# Reworking a minibinder against enolase-phosphatase E1

The starting design is a 68-residue minibinder with three helices, lying against enolase-phosphatase E1 from Hypocreales. None of the binders here has been made or tested, and all structures and binding effects are computed.

Target sequence: MTLNLNDFDVLVFDIEGTVCPISFVKDVLFPYALEALPKVLDQEWDSPEFAKYRDAFPEEYRNSRSDFEAHVRDLVKRDVKIAYLKSLQGYLWLQGYKSGNIVAPLLPDVEPFFSEATQAGKKIIIYSSGSVPAQKLLFSHTNSAMSDMTPLIADYFDTTNAGPKTEVDSYAKIISEHPEHKDVNRWLFLSDNINEVKAAVGAGMRSLPVVRPGNAPLPPDEPLSKLAITEFKHSEVASLGV

Starting binder: QLDYFEKSVLIGYPYALQMAKTEKARKKLKKAAKALFKYYRQYKKEGMTIREAAREAFKEKEKILKEQ

Backbone model:
């Protein structure tokens, strides 16, 4: 089941579980940040740039490198969701992407579809709970032959500039930022999360659930689950055996 | 063992295999993945940075995926 680009002018994509394996953050990004942390502390503890991240932590944990590192590891171990940890992790990932030590493992149909859509004059937008800077980093360092896919992407939204992804008003905000595209029926939102799909529909977009390998099953009693797609474009590799 | 570049790439490989619809496509994916890691490691031994080696190795992977 694939998309007909002639039906849409604007395509809005979720990242995790939609264009990128849901496991990338947990199995690569978080472990990488912890491995990079002591090296960054050794090299940059006293630097003005790193001070911005260090000094966001409570004063009791930032008086020495070892206390700081121990606290970061404790927060990660307990899965604490807190802004200054997320900011530090983003800084550590920046160095990993820029060096080539990590690369975004996009699913095989993503770059071909993004390229086809942009060549057909369609606008591609990203909407993720990851910050806009983190989204740009991810798309600038991909596993595709072009590596930097940011030229294919027209705009980026996160929970700061659009709002929570399960709220109808967030999608209305995104639409309002692109007033040249007034026909909301020609907007498509694609996400692996059924509640995000419902919110986009509530704002007047068309929206389809996406099921990728390794994702949790969609709710079986939800009517929208029947509309799910499994790929954006028939991948060249998938078609070889016909 | 695997460095983080190799881990990043490997994360996506099972998904590509599951999306392949024929045994021929799966064999081609396996061949392309083996070439990617082979050339990446070779280029690193020859003195390329991780970023340079990855870029050149992706080119070799794409050549295999485009073969008839």
């Amino acid at each position: 089941m694939t998309l007909n680009l002639n039906d849409f002018d604007v395509l809005v994509f979720d990242i995790e579980g939609t264009v990128c394996p849901i496991s990338f953050v947990k199995d690569v990004l978080f472990p990488y940040a912890l491995e990079a942390l002591p090296k960054v502390l050794d090299q940059e503890w006293d630097s003005p740039e790193f001070a911005k991240y260090r000094d966001a932590f409570p004063e009791e944990y930032r008086n020495s490198r070892s206390d700081f590192e121990a606290h970061v590891r404790d927060l990660v171990k307990r899965d604490v969701k807190i802004a200054y940890l997320k900011s530090l992790q983003g800084y550590l990932w920046l160095q990993g992407y820029k060096s080539g030590n990590i690369v975004a493992p996009l699913l095989p149909d993503v770059e071909p579809f993004f390229s086809e859509a942009t060549q057909a004059g369609k606008k591609i937008i990203i909407y993720s709970s990851g910050s806009v800077p983190a989204q740009k980093l991810l798309f600038s360092h991909t596993n595709s032959a072009m590596s930097d896919m940011t030229p294919l992407i027209a705009d980026y939204f996160d929970t700061t500039n659009a709002g929570p992804k399960t709220e109808v008003d967030s999608y209305a905000k995104i639409i309002s930022e692109h007033p040249e595209h007034k026909d909301v029926n020609r907007w498509l939102f694609l996400s692996d999360n059924i509640n995000e799909v419902k919110a986009a529909v509530g704002a007047g977009m068309r929206s389809l659930p996406v099921v990728r390998p390794g994702n949790a099953p969609l709710p079986p009693d939800e009517p929208l689950s029947k509309l799910a797609i499994t790929e954006f474009k028939h991948s060249e590799v998938a078609s070889l055996g016909v | 063992q695997l460095d983080y570049f190799e881990k990043s790439v490997l994360i996506g490989y099972p998904y590509a295999l599951q999306m392949a619809k024929t045994e021929k496509a799966r064999k081609k994916l396996k061949k392309a993945a083996k070439a990617l890691f082979k050339y990446y490691r070779q280029y690193k031994k020859e003195g390329m940075t991780i970023r340079e080696a990855a870029r050149e190795a992706f080119k070799e992977k794409e050549k295999i995926l485009k073969e008839q």

Helix 1 supplies much of the contact, running from the target's Tyr32 and Glu35 past its Val103 to its Pro213. In the following loop, binder Lys21 forms a salt bridge with target Glu231. Helix 2 touches target Val237, and helix 3 rests on the target loops around Gly100 and Asn143.

Every replacement is in the binder. Each mutant is compared with its parent, the best design so far.

## Tyr15→His + Lys21→Ser + Ile50→Trp

Is the predicted effect of these replacements beneficial, detrimental or neutral?

Result: Strongly detrimental. In the parent, Tyr15 lies against target Pro21, Leu107 and Pro213 and hydrogen-bonds to target Ser23, while Ile50 covers target Gly100 and Asn101. Histidine offers a smaller ring, serine cannot keep Lys21's salt bridge, and tryptophan adds bulk. Any of these could matter, but the mutant has no reliable modelled placement to inspect.

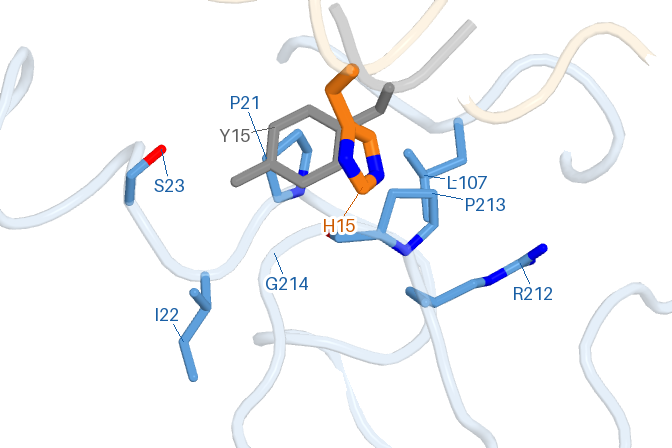
Tyr15→His laid onto the parent's pose near target Pro21, Ser23, Leu107 and Pro213, with the old side chain gray, the new one orange and target residues blue. Dashes in these pictures mark polar contacts in a single prediction; only those that persist from model to model count as bonds in the text.

## Ser8→Leu + Tyr15→Val + Lys21→Trp

Would the design be expected to bind better or worse after these replacements?

Result: Far worse. The parent's small Ser8 hydrogen-bonds to the backbone of target Val103, which a leucine side chain cannot do. The hydroxyl of Tyr15 and the charge of Lys21 also go. Losing these polar groups together may explain why the mutant finds no convincing position.

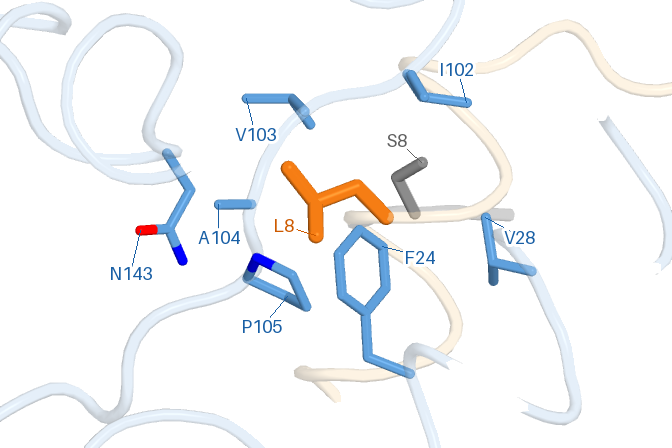
Ser8→Leu laid onto the parent's pose near target Ile102, Val103 and Pro105.

## Tyr15→Phe

Compared with the parent, has predicted binding improved in this mutant?

Result: No, it is on a par. Phe15 loses the hydrogen bond to target Ser23, but keeps the packing against target Pro21, Leu107 and Pro213 and adds Gly214. Aromatic rings sit well against prolines, and the hydroxyl appears dispensable. The parent keeps tyrosine.

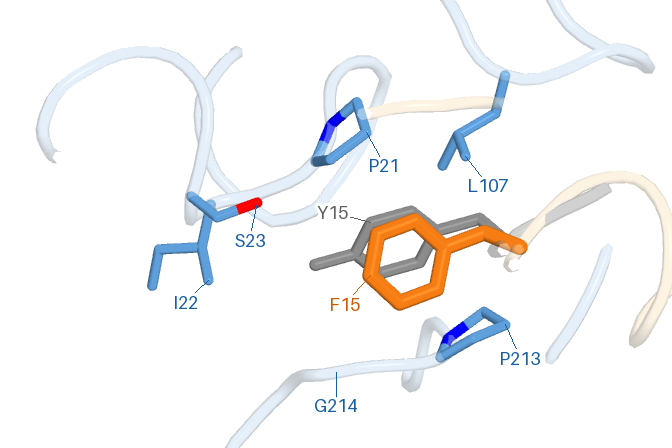
Tyr15→Phe beside target Pro21, Ser23, Leu107, Pro213 and Gly214.

## Ile11→Tyr + Met19→Gln + Leu65→Lys

Is this mutant predicted to be the better binder?

Result: No, it is predicted to be much worse. In the parent, Ile11 meets target Pro21, Val28 and Pro105, Met19 meets target Pro108 and Pro213, and Leu65 meets target Val237. These nonpolar partners may be poorly served by more polar side chains, though the mutant's own contacts are uncertain.

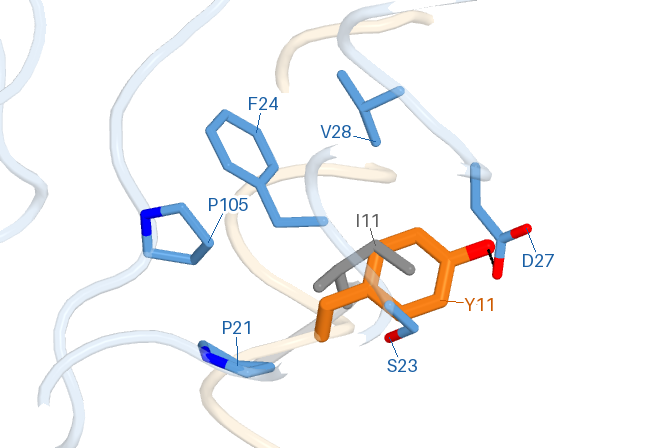
Ile11→Tyr among target Pro21, Phe24, Val28 and Pro105.

## Ala16→Leu + Lys24→His + Arg51→Glu

Going by the prediction, would you keep this mutant or drop it?

Result: Drop it; predicted binding suffers badly. In the parent, Ala16 only grazes target Pro108, Arg51 brushes target Lys98, Ser99 and Gly100, and Lys24 has no lasting target partner. Such light contacts do not explain the loss, and the mutant cannot be placed with confidence.

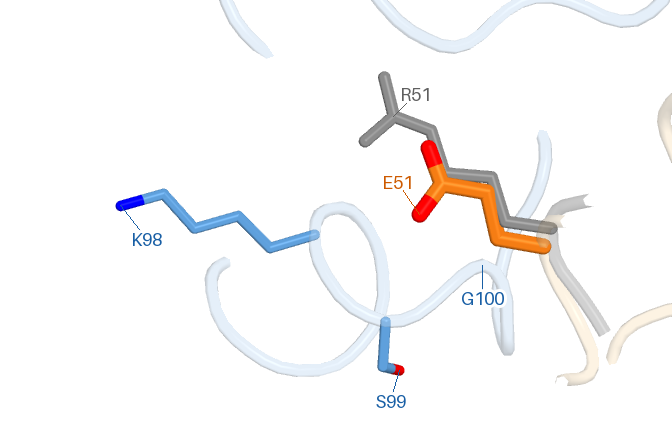
Arg51→Glu near target Lys98, Ser99 and Gly100.

## Phe5→Gln + Ser8→Phe + Ala25→Trp

If these replacements were made, would modelled binding suffer?

Result: Yes, severely. The parent's Phe5 and Ser8 both rest on target Val103, and Ala25 touches target Val237. The mutant removes a ring from the first site and puts large rings where small residues sat. Lost packing and crowding are both plausible, but no dependable complex emerges to distinguish them.

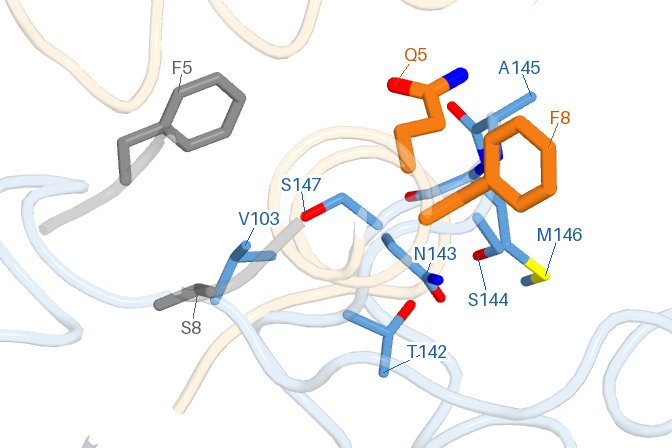
Ser8→Phe and Phe5→Gln laid onto the parent's pose, with target Val103, Asn143, Ser144 and Ala145.

## Ile11→Leu

Which label fits the prediction for this replacement: beneficial, detrimental or neutral?

Result: Detrimental. Ile11, in the middle of helix 1, reaches target Pro21, Val28 and Pro105, whereas Leu11 reaches only target Phe24. The two side chains are alike in size and hydrophobicity, so the difference probably lies in how their shapes fit this patch.

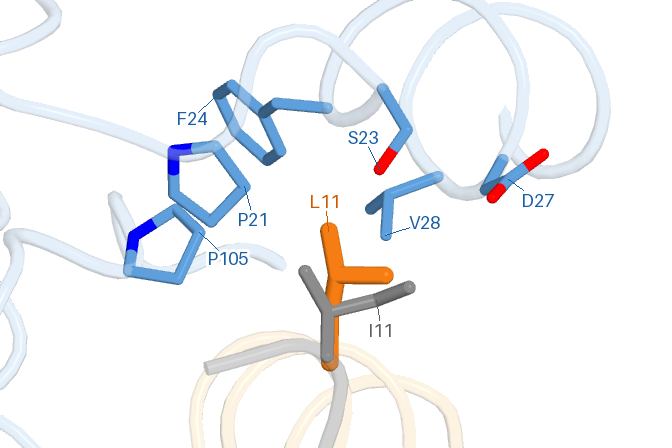
Ile11→Leu among target Pro21, Phe24, Val28 and Pro105.

## Tyr4→Ile + Phe5→Trp + Thr22→Ser

Is binding predicted to be better or worse after these replacements?

Result: Worse, by a wide margin. The parent's Tyr4 lies on target Pro31, Tyr32 and Glu35 and hydrogen-bonds to that glutamate. Isoleucine lacks both ring and hydroxyl, and tryptophan needs more room beside target Val103. Thr22 makes no stable target contact, so the other replacements are likelier causes, although the mutant's position is unresolved.

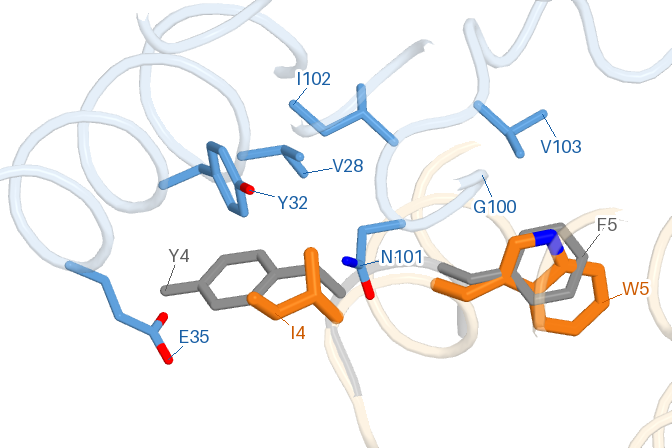
Tyr4→Ile and Phe5→Trp near target Tyr32, Glu35, Asn101 and Val103.

## Ile50→Thr

Set against the parent, does this mutant show improved computed binding?

Result: Yes, computed binding improves. Ile50 on helix 3 touches target Gly100 and Asn101, while the smaller Thr50 touches only the glycine. Next door, binder Arg51 gains a backbone-to-backbone hydrogen bond with target Ser99, suggesting that less bulk lets the helix settle against the target. Elsewhere, binder Leu29 picks up target Val242, and binder Lys21 leaves target His234. Thr50 is carried forward.

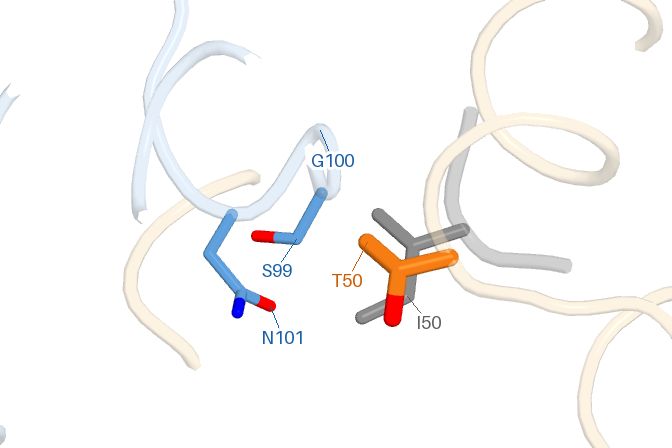
Ile50→Thr beside target Ser99, Gly100 and Asn101.

## Glu62→His

Is this mutant predicted to bind better than its parent?

Result: Yes, it is predicted to be far better. Glu62 on helix 3 simply leans on target Ala145. His62 packs against target Ser144 and Ala145 and hydrogen-bonds to the backbone of target Asn143 and Ala145. Unlike a carboxylate, its ring can donate as well as accept hydrogen bonds, which probably suits this loop. Binder Phe58 also gains target Val103, while binder Leu29 loses target Val242. His62 joins the parent.

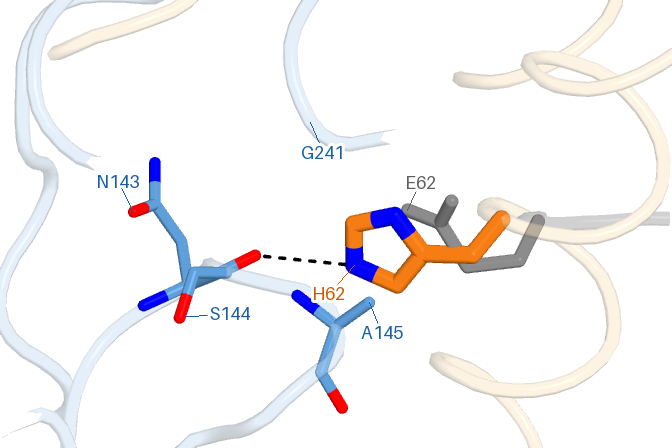
Glu62→His beside target Asn143, Ser144 and Ala145.

## Val9→Ala + Thr50→Val + Lys61→Tyr

On predicted binding, would you keep or drop this mutant?

Result: Keep it; predicted binding improves. Val50 exchanges a hydroxyl for a methyl and touches target Gly100 and Asn101, as Thr50 does in the current parent. Position 9 skims target Val103 before and after, and Tyr61 gives up Lys61's faint contact with target Asn143. Binder Tyr4 gains target Asn101, and binder Ile11 trades target Pro21 for Ser23. These shifts single out no cause, and all three replacements are carried forward.

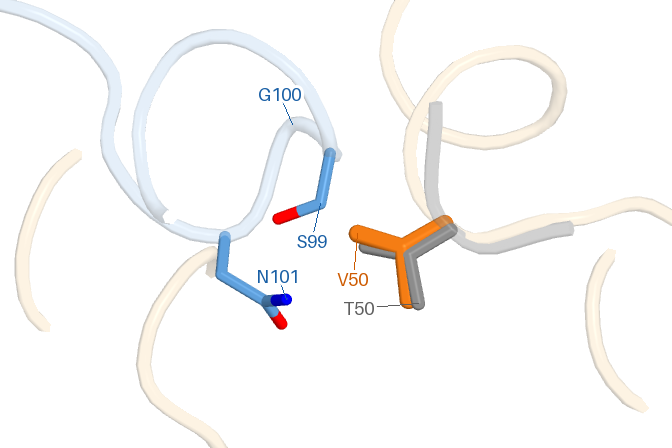
Thr50→Val beside target Ser99, Gly100 and Asn101.

## Phe58→Tyr

Would predicted binding suffer if this replacement were made?

Result: Yes, it would. Either ring on helix 3 contacts target Val103 and Asn143, but helix 1 changes. Tyr4 loses its packing on target Pro31 and its hydrogen bond to target Glu35, bonding instead to the backbone of target Val28 and Tyr32. Phe5 loses its backbone bond with target Asn101. The added hydroxyl may shift how the binder sits, and Phe58 stays.

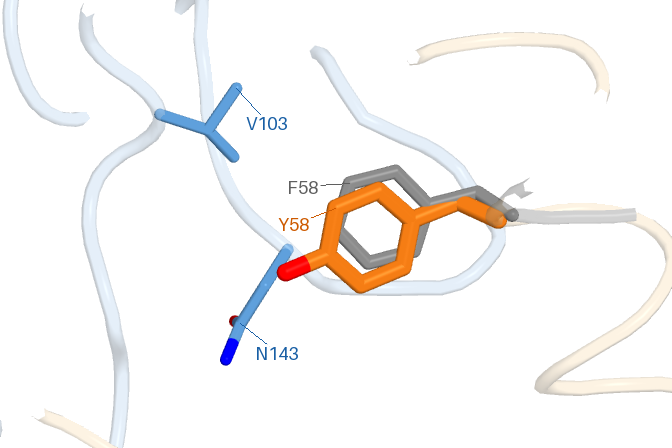
Phe58→Tyr with target Val103 and Asn143.

## Ile11→His

Is this replacement computed to be beneficial, detrimental or neutral?

Result: Neutral. In this parent, Ile11 touches target Ser23, Phe24 and Pro105. His11 keeps these, adds target Pro21 and Val28, and hydrogen-bonds to target Ser23. Binder Tyr4 and Ser8 gain bonds to the backbone of target Tyr32 and Asn101 respectively, and Ser8 moves its packing from target Val103 to Ile102. The cost of burying a polar ring may offset the extra contacts. The parent retains Ile11.

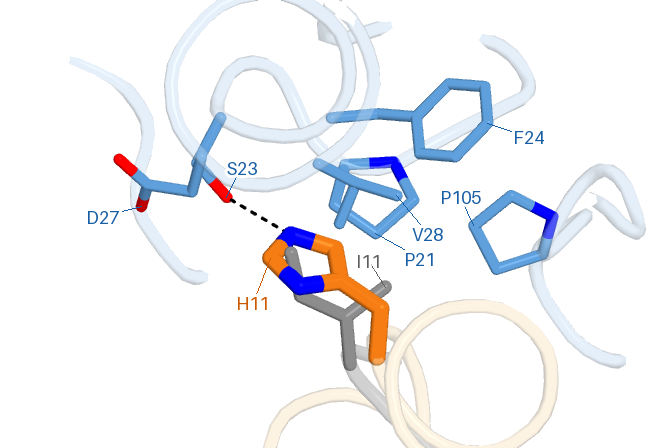
Ile11→His among target Pro21, Ser23, Phe24, Val28 and Pro105.

## Tyr4→Phe + Gln18→Glu + His62→Arg

Should we expect better or worse binding after these replacements?

Result: Far worse, by the prediction. Phe4 keeps its packing but loses the hydrogen bond to target Glu35. Glu18 touches target Pro213 as Gln18 does, now with a charge. Arg62 still touches target Ala145, but swaps histidine's bonds to target Asn143 and Ala145 for bonding to the backbone of target Ser144. That change is a plausible cause, though it is not isolated here.

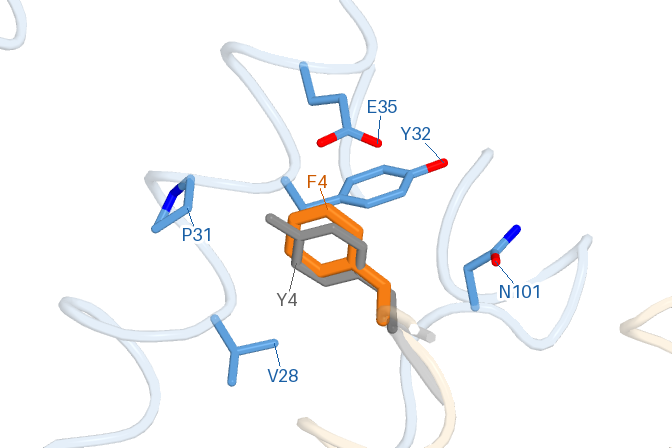
Tyr4→Phe near target Pro31, Tyr32, Glu35 and Asn101.

## Tyr4→Phe

Compared with the parent, does this replacement alone improve predicted binding?

Result: No, predicted binding is about level. Phe4 lies on target Pro31, Tyr32, Glu35 and Asn101 just as Tyr4 does, so the lost hydrogen bond seems to matter little. This points to Glu18, Arg62 or the combination as the source of the previous mutant's decline. Tyr4 remains in the parent.

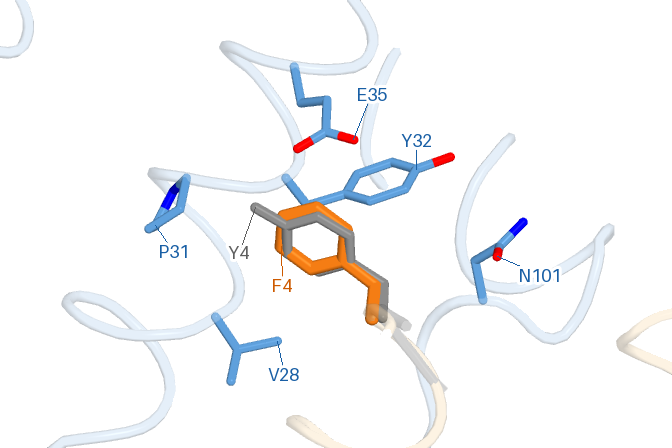
Tyr4→Phe with target Val28, Pro31, Tyr32, Glu35 and Asn101.

## Ile11→Val + Lys21→Arg + Arg51→Lys

Is this mutant predicted to be a better binder than the parent?

Result: No, it is predicted to be worse. The shorter Val11 keeps target Pro105 and gains Val28, but loses target Ser23 and Phe24. Arg21 gives up the salt bridge with target Glu231 and sits near target Lys233, where like charges may repel. Lys51 preserves the backbone bond to target Ser99, while binder Ser8 loses its packing on target Val103. Positions 11 and 21 are both suspects, and the parent stands.

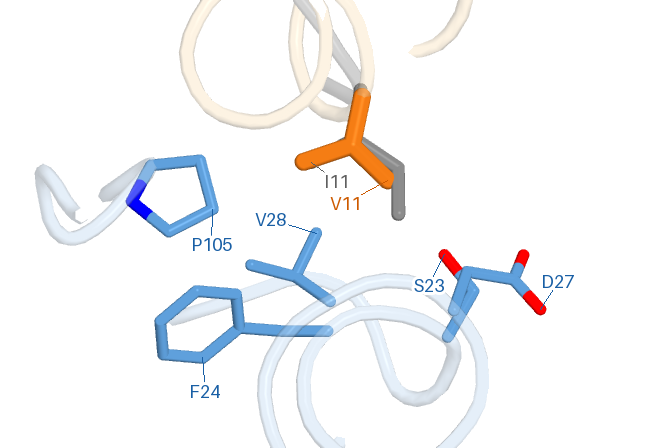
Ile11→Val among target Ser23, Phe24, Val28 and Pro105.

## The resulting design and what the target asks of it

The best design carries Val9→Ala + Ile50→Val + Lys61→Tyr + Glu62→His. It is predicted to bind far better than the start, with a confidently modelled interface.

Final binder: QLDYFEKSALIGYPYALQMAKTEKARKKLKKAAKALFKYYRQYKKEGMTVREAAREAFKEYHKILKEQ

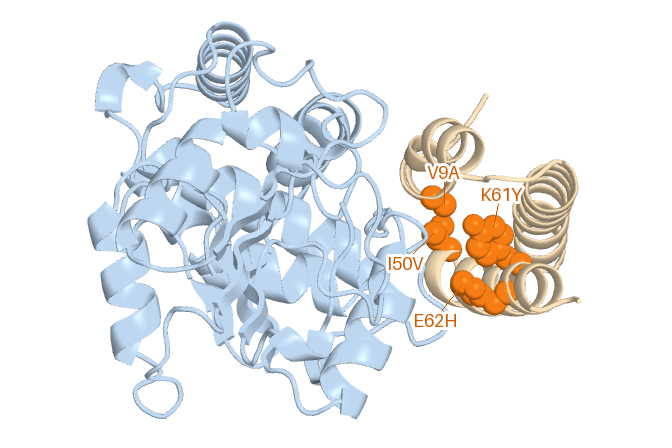
The whole final complex, with the target pale blue, the binder pale orange and side chains that differ from the start as orange spheres.

On helix 1, the predictions favor keeping aromatic rings at position 4, against target Pro31 and Tyr32, and at position 15, against target Pro21 and Pro213. Tyrosine or phenylalanine serves at either. Position 11 accepts isoleucine or histidine and does less well with leucine. Keeping Phe5 and a small Ser8 by target Val103, Met19 by target Pro108, and Lys21 by target Glu231 also looks prudent, though that evidence comes only from combined replacements.

On helix 3, the predictions most clearly favor histidine at position 62, bonding to the backbone of target Asn143 and Ala145. They also favor a compact threonine or valine at position 50, over target Gly100, and phenylalanine rather than tyrosine at position 58. They disfavor combinations that put bulky side chains at small interface positions or make several nonpolar contacts polar at once.